# Binder design against a Stenotrophomonas HEPN domain-containing protein

Target: MAKKTPEQIADEEERTSSLGLLRYAHEYQRAAEMVKQQDDRSVVPYMLIAHSLELGLKAFLRSRGATLDALLELRHGLPRIHERAMGKRLDRLWPSAAELLPTLELLEAANHRQALRYIVNGTKTYPDWNVVNLYAQGMIVALTEHCLRDKFGGKAGAAEVKKNRGPRNVFPKPVPRKT

Starting binder: FDDKEELKKELSNLSSELDDVMDELMDYIDDDDDDDDKAEKLIKKVKEKLKDVQVEYDKLVKIFKKMNGLGVVIID

Co-folded model of the target and the binder:
Amino acid sequence: MAKKTPEQIADEEERTSSLGLLRYAHEYQRAAEMVKQQDDRSVVPYMLIAHSLELGLKAFLRSRGATLDALLELRHGLPRIHERAMGKRLDRLWPSAAELLPTLELLEAANHRQALRYIVNGTKTYPDWNVVNLYAQGMIVALTEHCLRDKFGGKAGAAEVKKNRGPRNVFPKPVPRKT
Amino acid sequence: FDDKEELKKELSNLSSELDDVMDELMDYIDDDDDDDDKAEKLIKKVKEKLKDVQVEYDKLVKIFKKMNGLGVVIID
Repeated sequence: MAKKTPEQIADEEERTSSLGLLRYAHEYQRAAEMVKQQDDRSVVPYMLIAHSLELGLKAFLRSRGATLDALLELRHGLPRIHERAMGKRLDRLWPSAAELLPTLELLEAANHRQALRYIVNGTKTYPDWNVVNLYAQGMIVALTEHCLRDKFGGKAGAAEVKKNRGPRNVFPKPVPRKT
Repeated sequence: FDDKEELKKELSNLSSELDDVMDELMDYIDDDDDDDDKAEKLIKKVKEKLKDVQVEYDKLVKIFKKMNGLGVVIID
């Protein structure tokens, strides 16, 4: 990736905020449902819902301070991303988060076999669609307030602000846009 | 007896509720400046709207796990 200017980095950080990632997670979950409704036999929804779960878990990690580079280094390894999120106490926001791991392992295995499909014949094992879709929806619900606080309210920590709604540009400063 | 059609209706209703909340949320964000007072009102509204929905998703996950196990589905 080419080296970026500070202004380009600031734009990326704003557009790929925790809330922005969660918005995309919902869009993928919504798309997976649409395809499932149109073709109940399609496996495409499983690829879309896996990406939704990836984006939601990364939204949480983003809210906990992960840089975009750190998120890119995790790539698409769902169980590994989940392990990192659990280490940051995702379970405090989403009590069912630990129960997600077996479903993520099935998704990763199934999507790997999908990539090899014209080489390997045989039975493919996917998690139950309703279970995985409900997990994705529950994840989005569980993270929504947290990502909103990360965007608007969670940054008032280090500076001594007289009140939460005093000068709204206090420490830590938003990423600069030219000022 | 509550059958598959009742469960499908509940799933559809919850999906619609989630979509409506997220669409409303993104409308506020797309149209608003970063204002702490507006942010506090938005966060409270979303928290109230989503408070009970999380419990419903968790409940439904447990129902489908009991019906299908972890949900091993063979698709060829």

All structures and binding outcomes come from a model's prediction for each variant, not from measurement.

## Round 1

What does D30Y/I43L do to the starting binder, the first template?

Result: Predicted binding is weaker. In helix 1, Y30 trades a salt bridge with target R23 for contact with target P174. In helix 2, L43 keeps target L148 but loses E145 and R149. The binder shifts, and either change could be responsible.

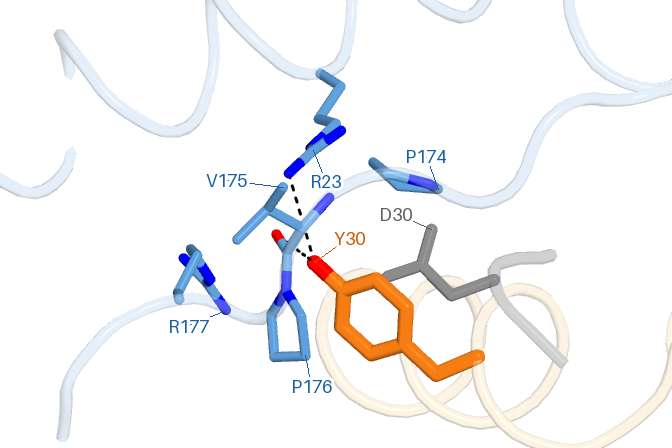
D30Y near target R23 and P174, with the old side chain gray, the new one orange and target residues blue. Only one of the repeated predictions is pictured each time, with dashes for its possible hydrogen bonds; only those that persist from model to model count as bonds in the text.

## Round 2

How does D19I/L70R fare?

Result: The predicted loss is large. In helix 1, I19 cannot make aspartate's hydrogen bond to target H26 or salt bridge to R30. Loop residue R70 leaves target P102 and L106, a nonpolar patch that probably suits leucine better, and the binder moves.

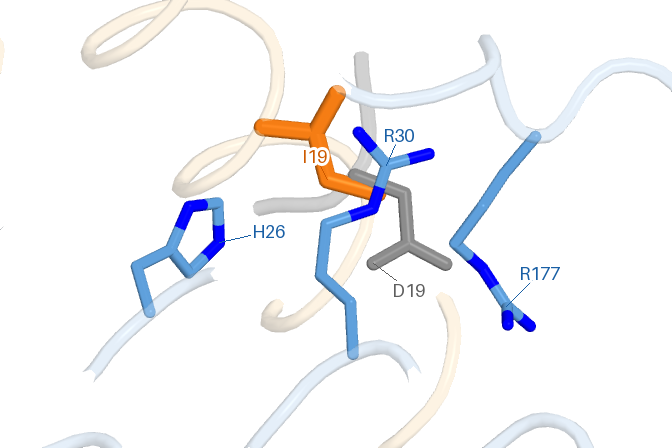
D19I beside target H26 and R30.

## Round 3

What follows from M26F/D34Y/Q54N?

Result: Predicted binding is stronger, and this becomes the template. F26 in helix 1 retains target L19 and R23, while the shorter N54 in helix 2 keeps target V141 but loses A142. Loop residue Y34 reaches target F152, where aspartate had no stable partner. That aromatic pairing may help, though it is not tested alone.

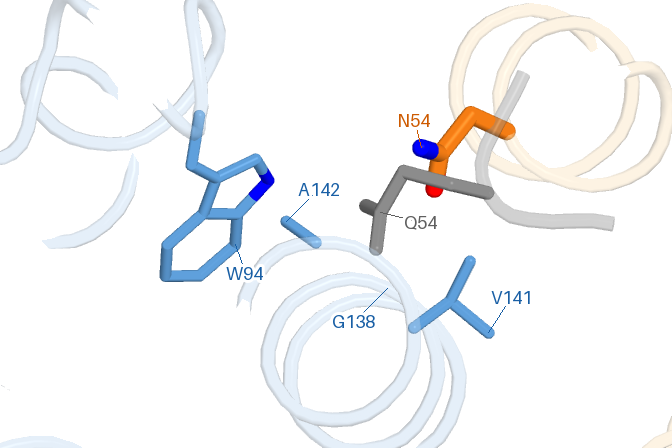
Q54N near target V141 and A142.

## Round 4

Does D32F/E40I alter the prediction?

Result: Predicted binding is essentially unchanged, so the template stays. Binder loop position 32 has no lasting target contact with either side chain. In helix 2, I40 gives up a salt bridge to target R149 and only grazes K162 and N164, suggesting that the bridge is dispensable.

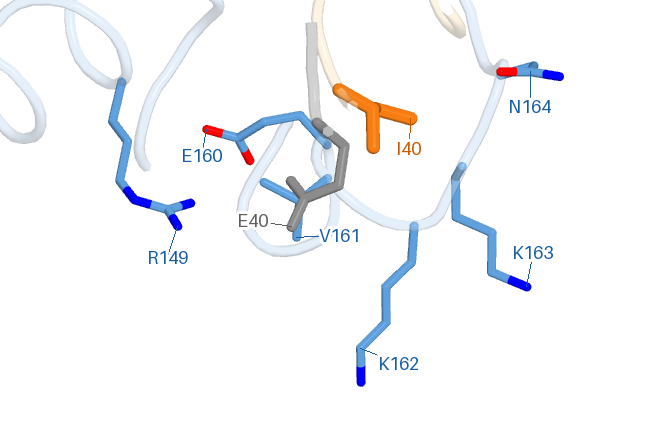
E40I with target R149, K162 and N164.

## Round 5

Where does L11H/L50F/V73A stand against the template?

Result: It comes out about level in the prediction and is not kept. H11 in helix 1 stays against target L134 and adds a hydrogen bond to Q137. F50 in helix 2 retains target V141 and T144, and strand residue A73, like valine, skims target T123 to T125. Largely preserved contacts may explain the tie.

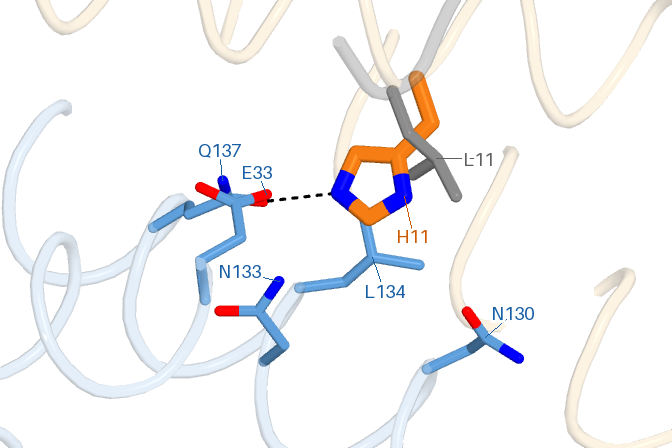
L11H beside target L134 and Q137.

## Round 6

What is the effect of L18F/D30P/N54L?

Result: Predicted binding is much weaker. F18 in helix 1 adds target V141, and L54 moves from that residue to target W94, G138 and A142. P30 loses the salt bridge to target R23. Proline may also strain the helix, or the larger F18 may crowd the interface.

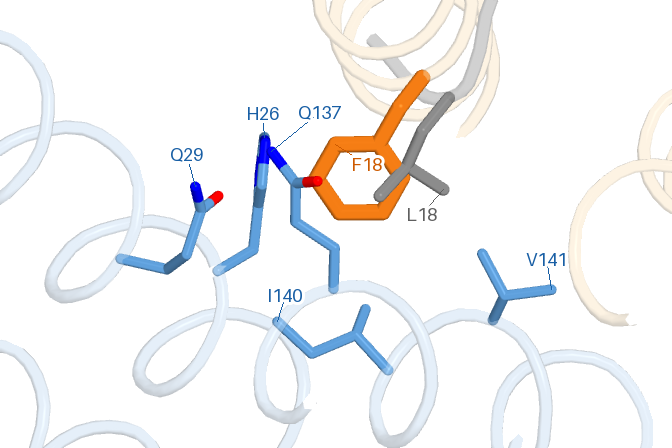
L18F among target H26, Q137, I140 and V141.

## Round 7

How does L18Y/L50E/K65R compare?

Result: It falls far behind in the prediction. Y18 gains a hydrogen bond to target H26 but loses I140. E50 puts a carboxylate against nonpolar target V141 and A142, probably a costly place for a charge. Further along helix 2, R65 loses lysine's contacts with target V131 and Y135.

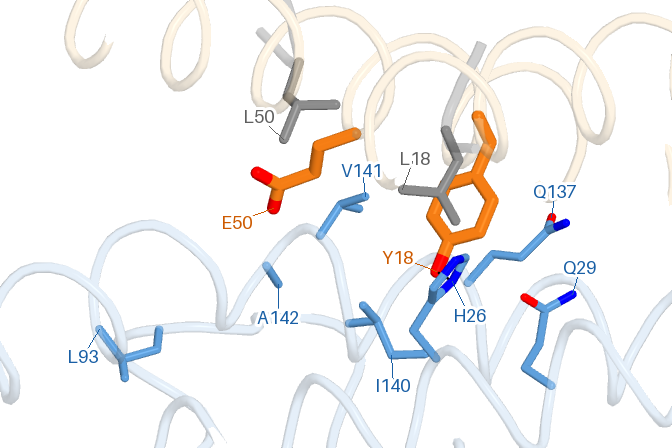
L18Y and L50E with target H26, Q137, V141 and A142.

## Round 8

What happens with D30H/V61E/D76W?

Result: Predicted binding is reduced. H30 loses the salt bridge to target R23. In helix 2, E61 leaves target L134 and Y135 and hydrogen-bonds to S96, but sits near the negative target E99, which may repel it. At the binder's end, W76 only brushes the target.

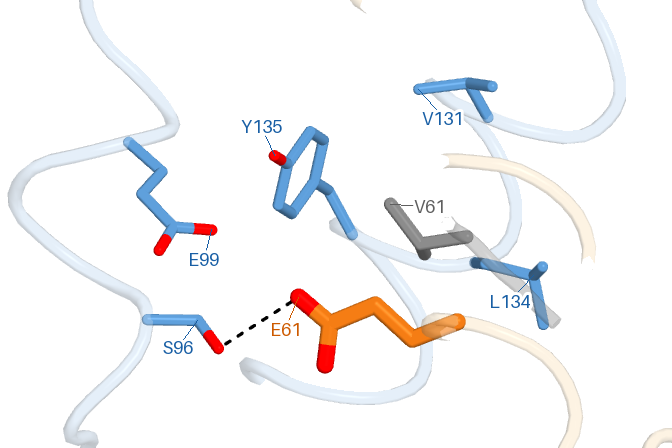
V61E near target S96, E99, L134 and Y135.

## Round 9

What does F26E/K47Y bring?

Result: It is inferior by the score. E26 loses target L19 and brings a like charge near target E27. In helix 2, Y47 exchanges a salt bridge with target E145 for contact with P167. The binder shifts, and poorer charge matching at either site could explain the loss.

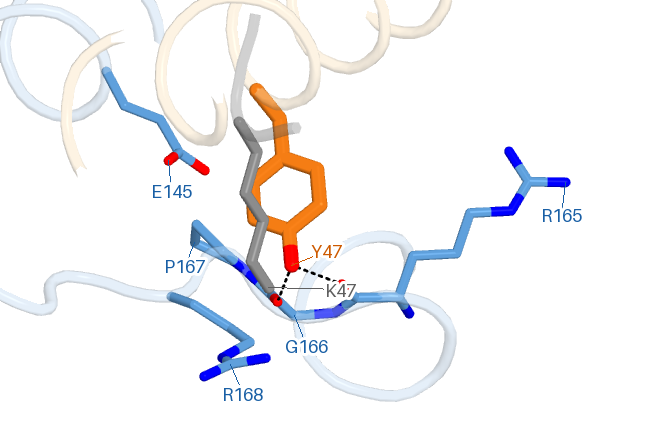
K47Y with target E145 and P167.

## Round 10

How does the template respond to D58H/V61I?

Result: Predicted binding is improved, and both helix 2 changes enter the template. H58 gives up a hydrogen bond to target S96, which binder Y57 now makes. I61 keeps target L134 and Y135 and also reaches V131. Its extra carbon may fill this nonpolar patch better, although the rearrangement around H58 could also contribute.

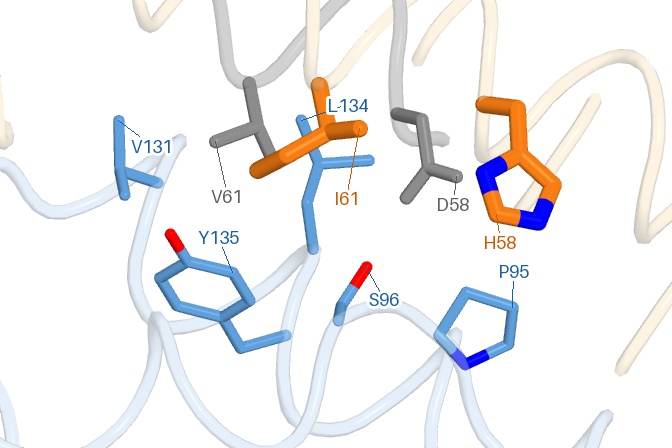
V61I and D58H with target S96, V131, L134 and Y135.

## Round 11

What comes of D30E/Y34M/N68K?

Result: Predicted binding is about the same, and the template stands. E30 preserves the salt bridge to target R23, and M34 still lies against target F152, so similar chemistry appears to suffice. Late in helix 2, K68 touches target D128 without asparagine's hydrogen bond.

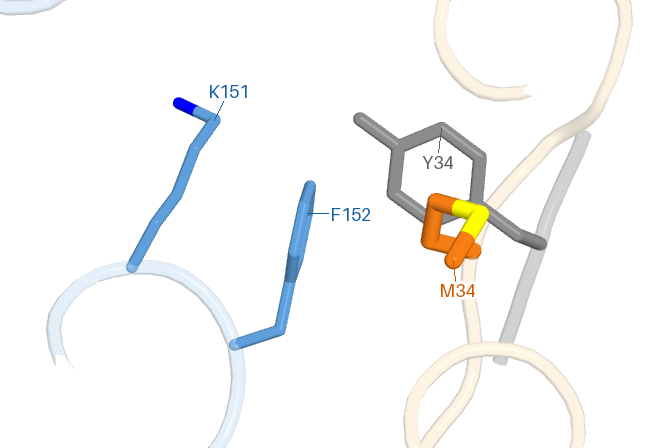
Y34M beside target K151 and F152.

## Round 12

Does N68T/I74K make a difference?

Result: It roughly ties by the score and is not adopted. T68 contacts target D128 without the hydrogen bond. In the strand, K74 leaves target T123 and only lightly meets K124 and T125. Neither lost interaction appears essential.

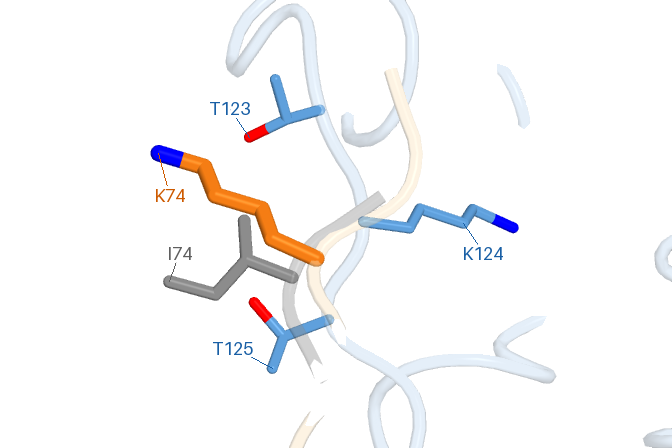
I74K alongside target T123, K124 and T125.

## Round 13

How does D19E/F26L turn out?

Result: It comes out behind in the prediction. The longer E19 forms a salt bridge with target R30 but loses the hydrogen bond to target H26. L26 keeps target R23 but no longer reaches L19, and binder D30 loses its salt bridge. Side-chain size and shape may matter here even when charge is preserved.

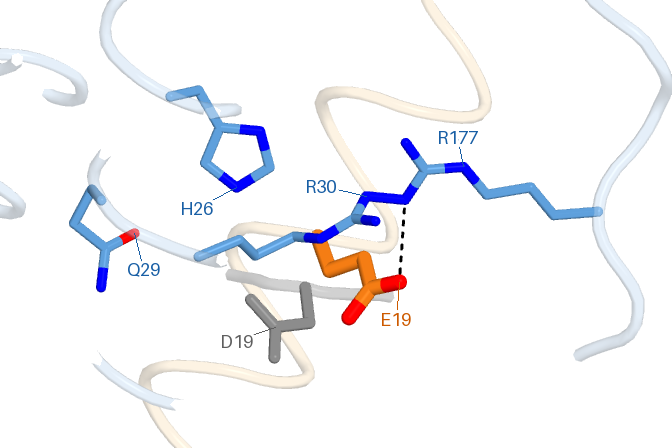
D19E near target H26 and R30.

## Round 14

Where does L25A/L50F/F64Y land?

Result: Predicted binding holds roughly steady, and the template is retained. A25 in helix 1 no longer reaches target L148. In helix 2, F50 keeps target V141 and T144, and Y64 keeps target N130 and L134. The lost contact may be minor, or offset by new ones from binder V46 and Y57.

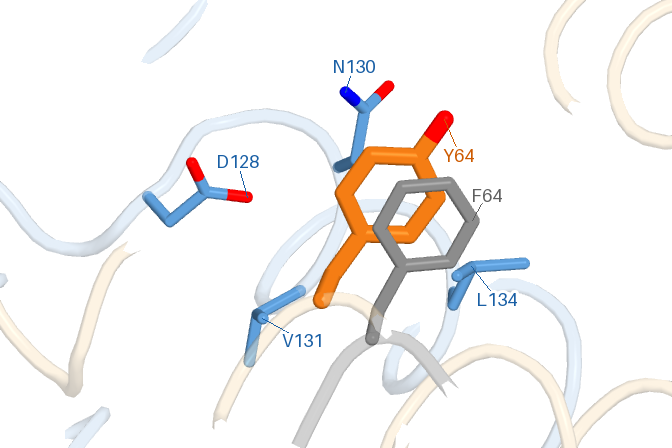
F64Y beside target N130 and L134.

## Round 15

What does L50F/N68T do?

Result: There is no clear predicted gain or loss, and neither change is kept. F50 again covers target V141 and T144, while T68 this time hydrogen-bonds to target D128. Both seem to fill their predecessors' roles.

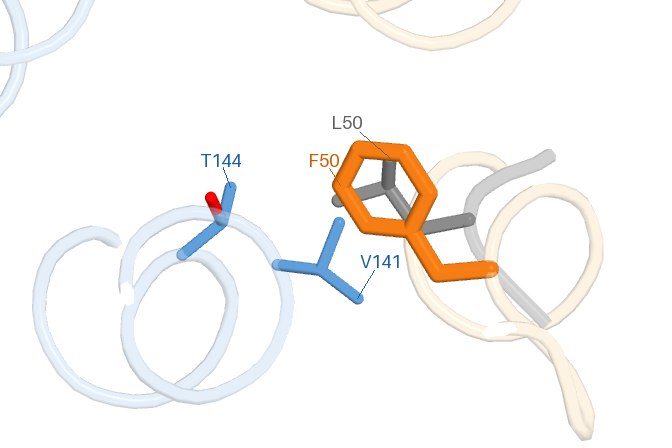
L50F against target V141 and T144.

## What this target wants

The best design carries M26F/D34Y/Q54N/D58H/V61I, and its predicted binding is far stronger than the starting binder's.

Final binder: FDDKEELKKELSNLSSELDDVMDELFDYIDDDDYDDDKAEKLIKKVKEKLKDVNVEYHKLIKIFKKMNGLGVVIID

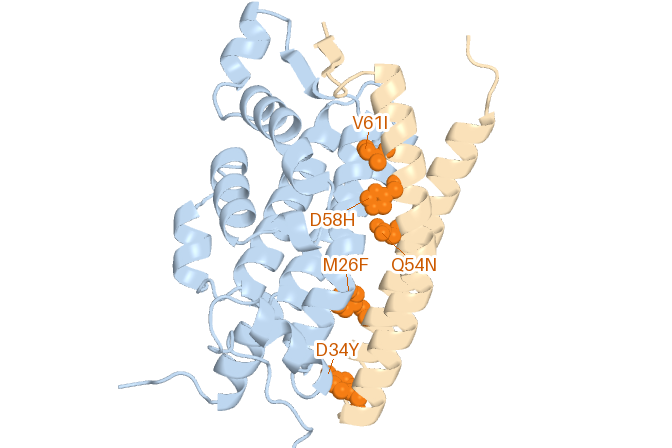
The final complex, with the target pale blue, the binder pale orange and side chains that differ from the start as orange spheres.

The predictions favor a nonpolar face spanning both binder helices: L18 by target H26 and Q137, F26 on target L19, leucine or phenylalanine at 50 on target V141, and I61 on target V131, L134 and Y135. Tyrosine or methionine at binder position 34 covers target F152. Polar partners complete the favored designs, with D19 at target H26, an acid at 30 facing target R23, and K47 near target E145.

Binder positions 11, 25, 32, 40, 64, 68, 73 and 74 tolerate the changes tried. The predictions disfavor designs with acids at 26, 50 or 61, aromatics at 18, arginine at 65 or 70, a replacement for D19, or no acid at 30. Because every round combines changes, these preferences for individual positions remain inferences.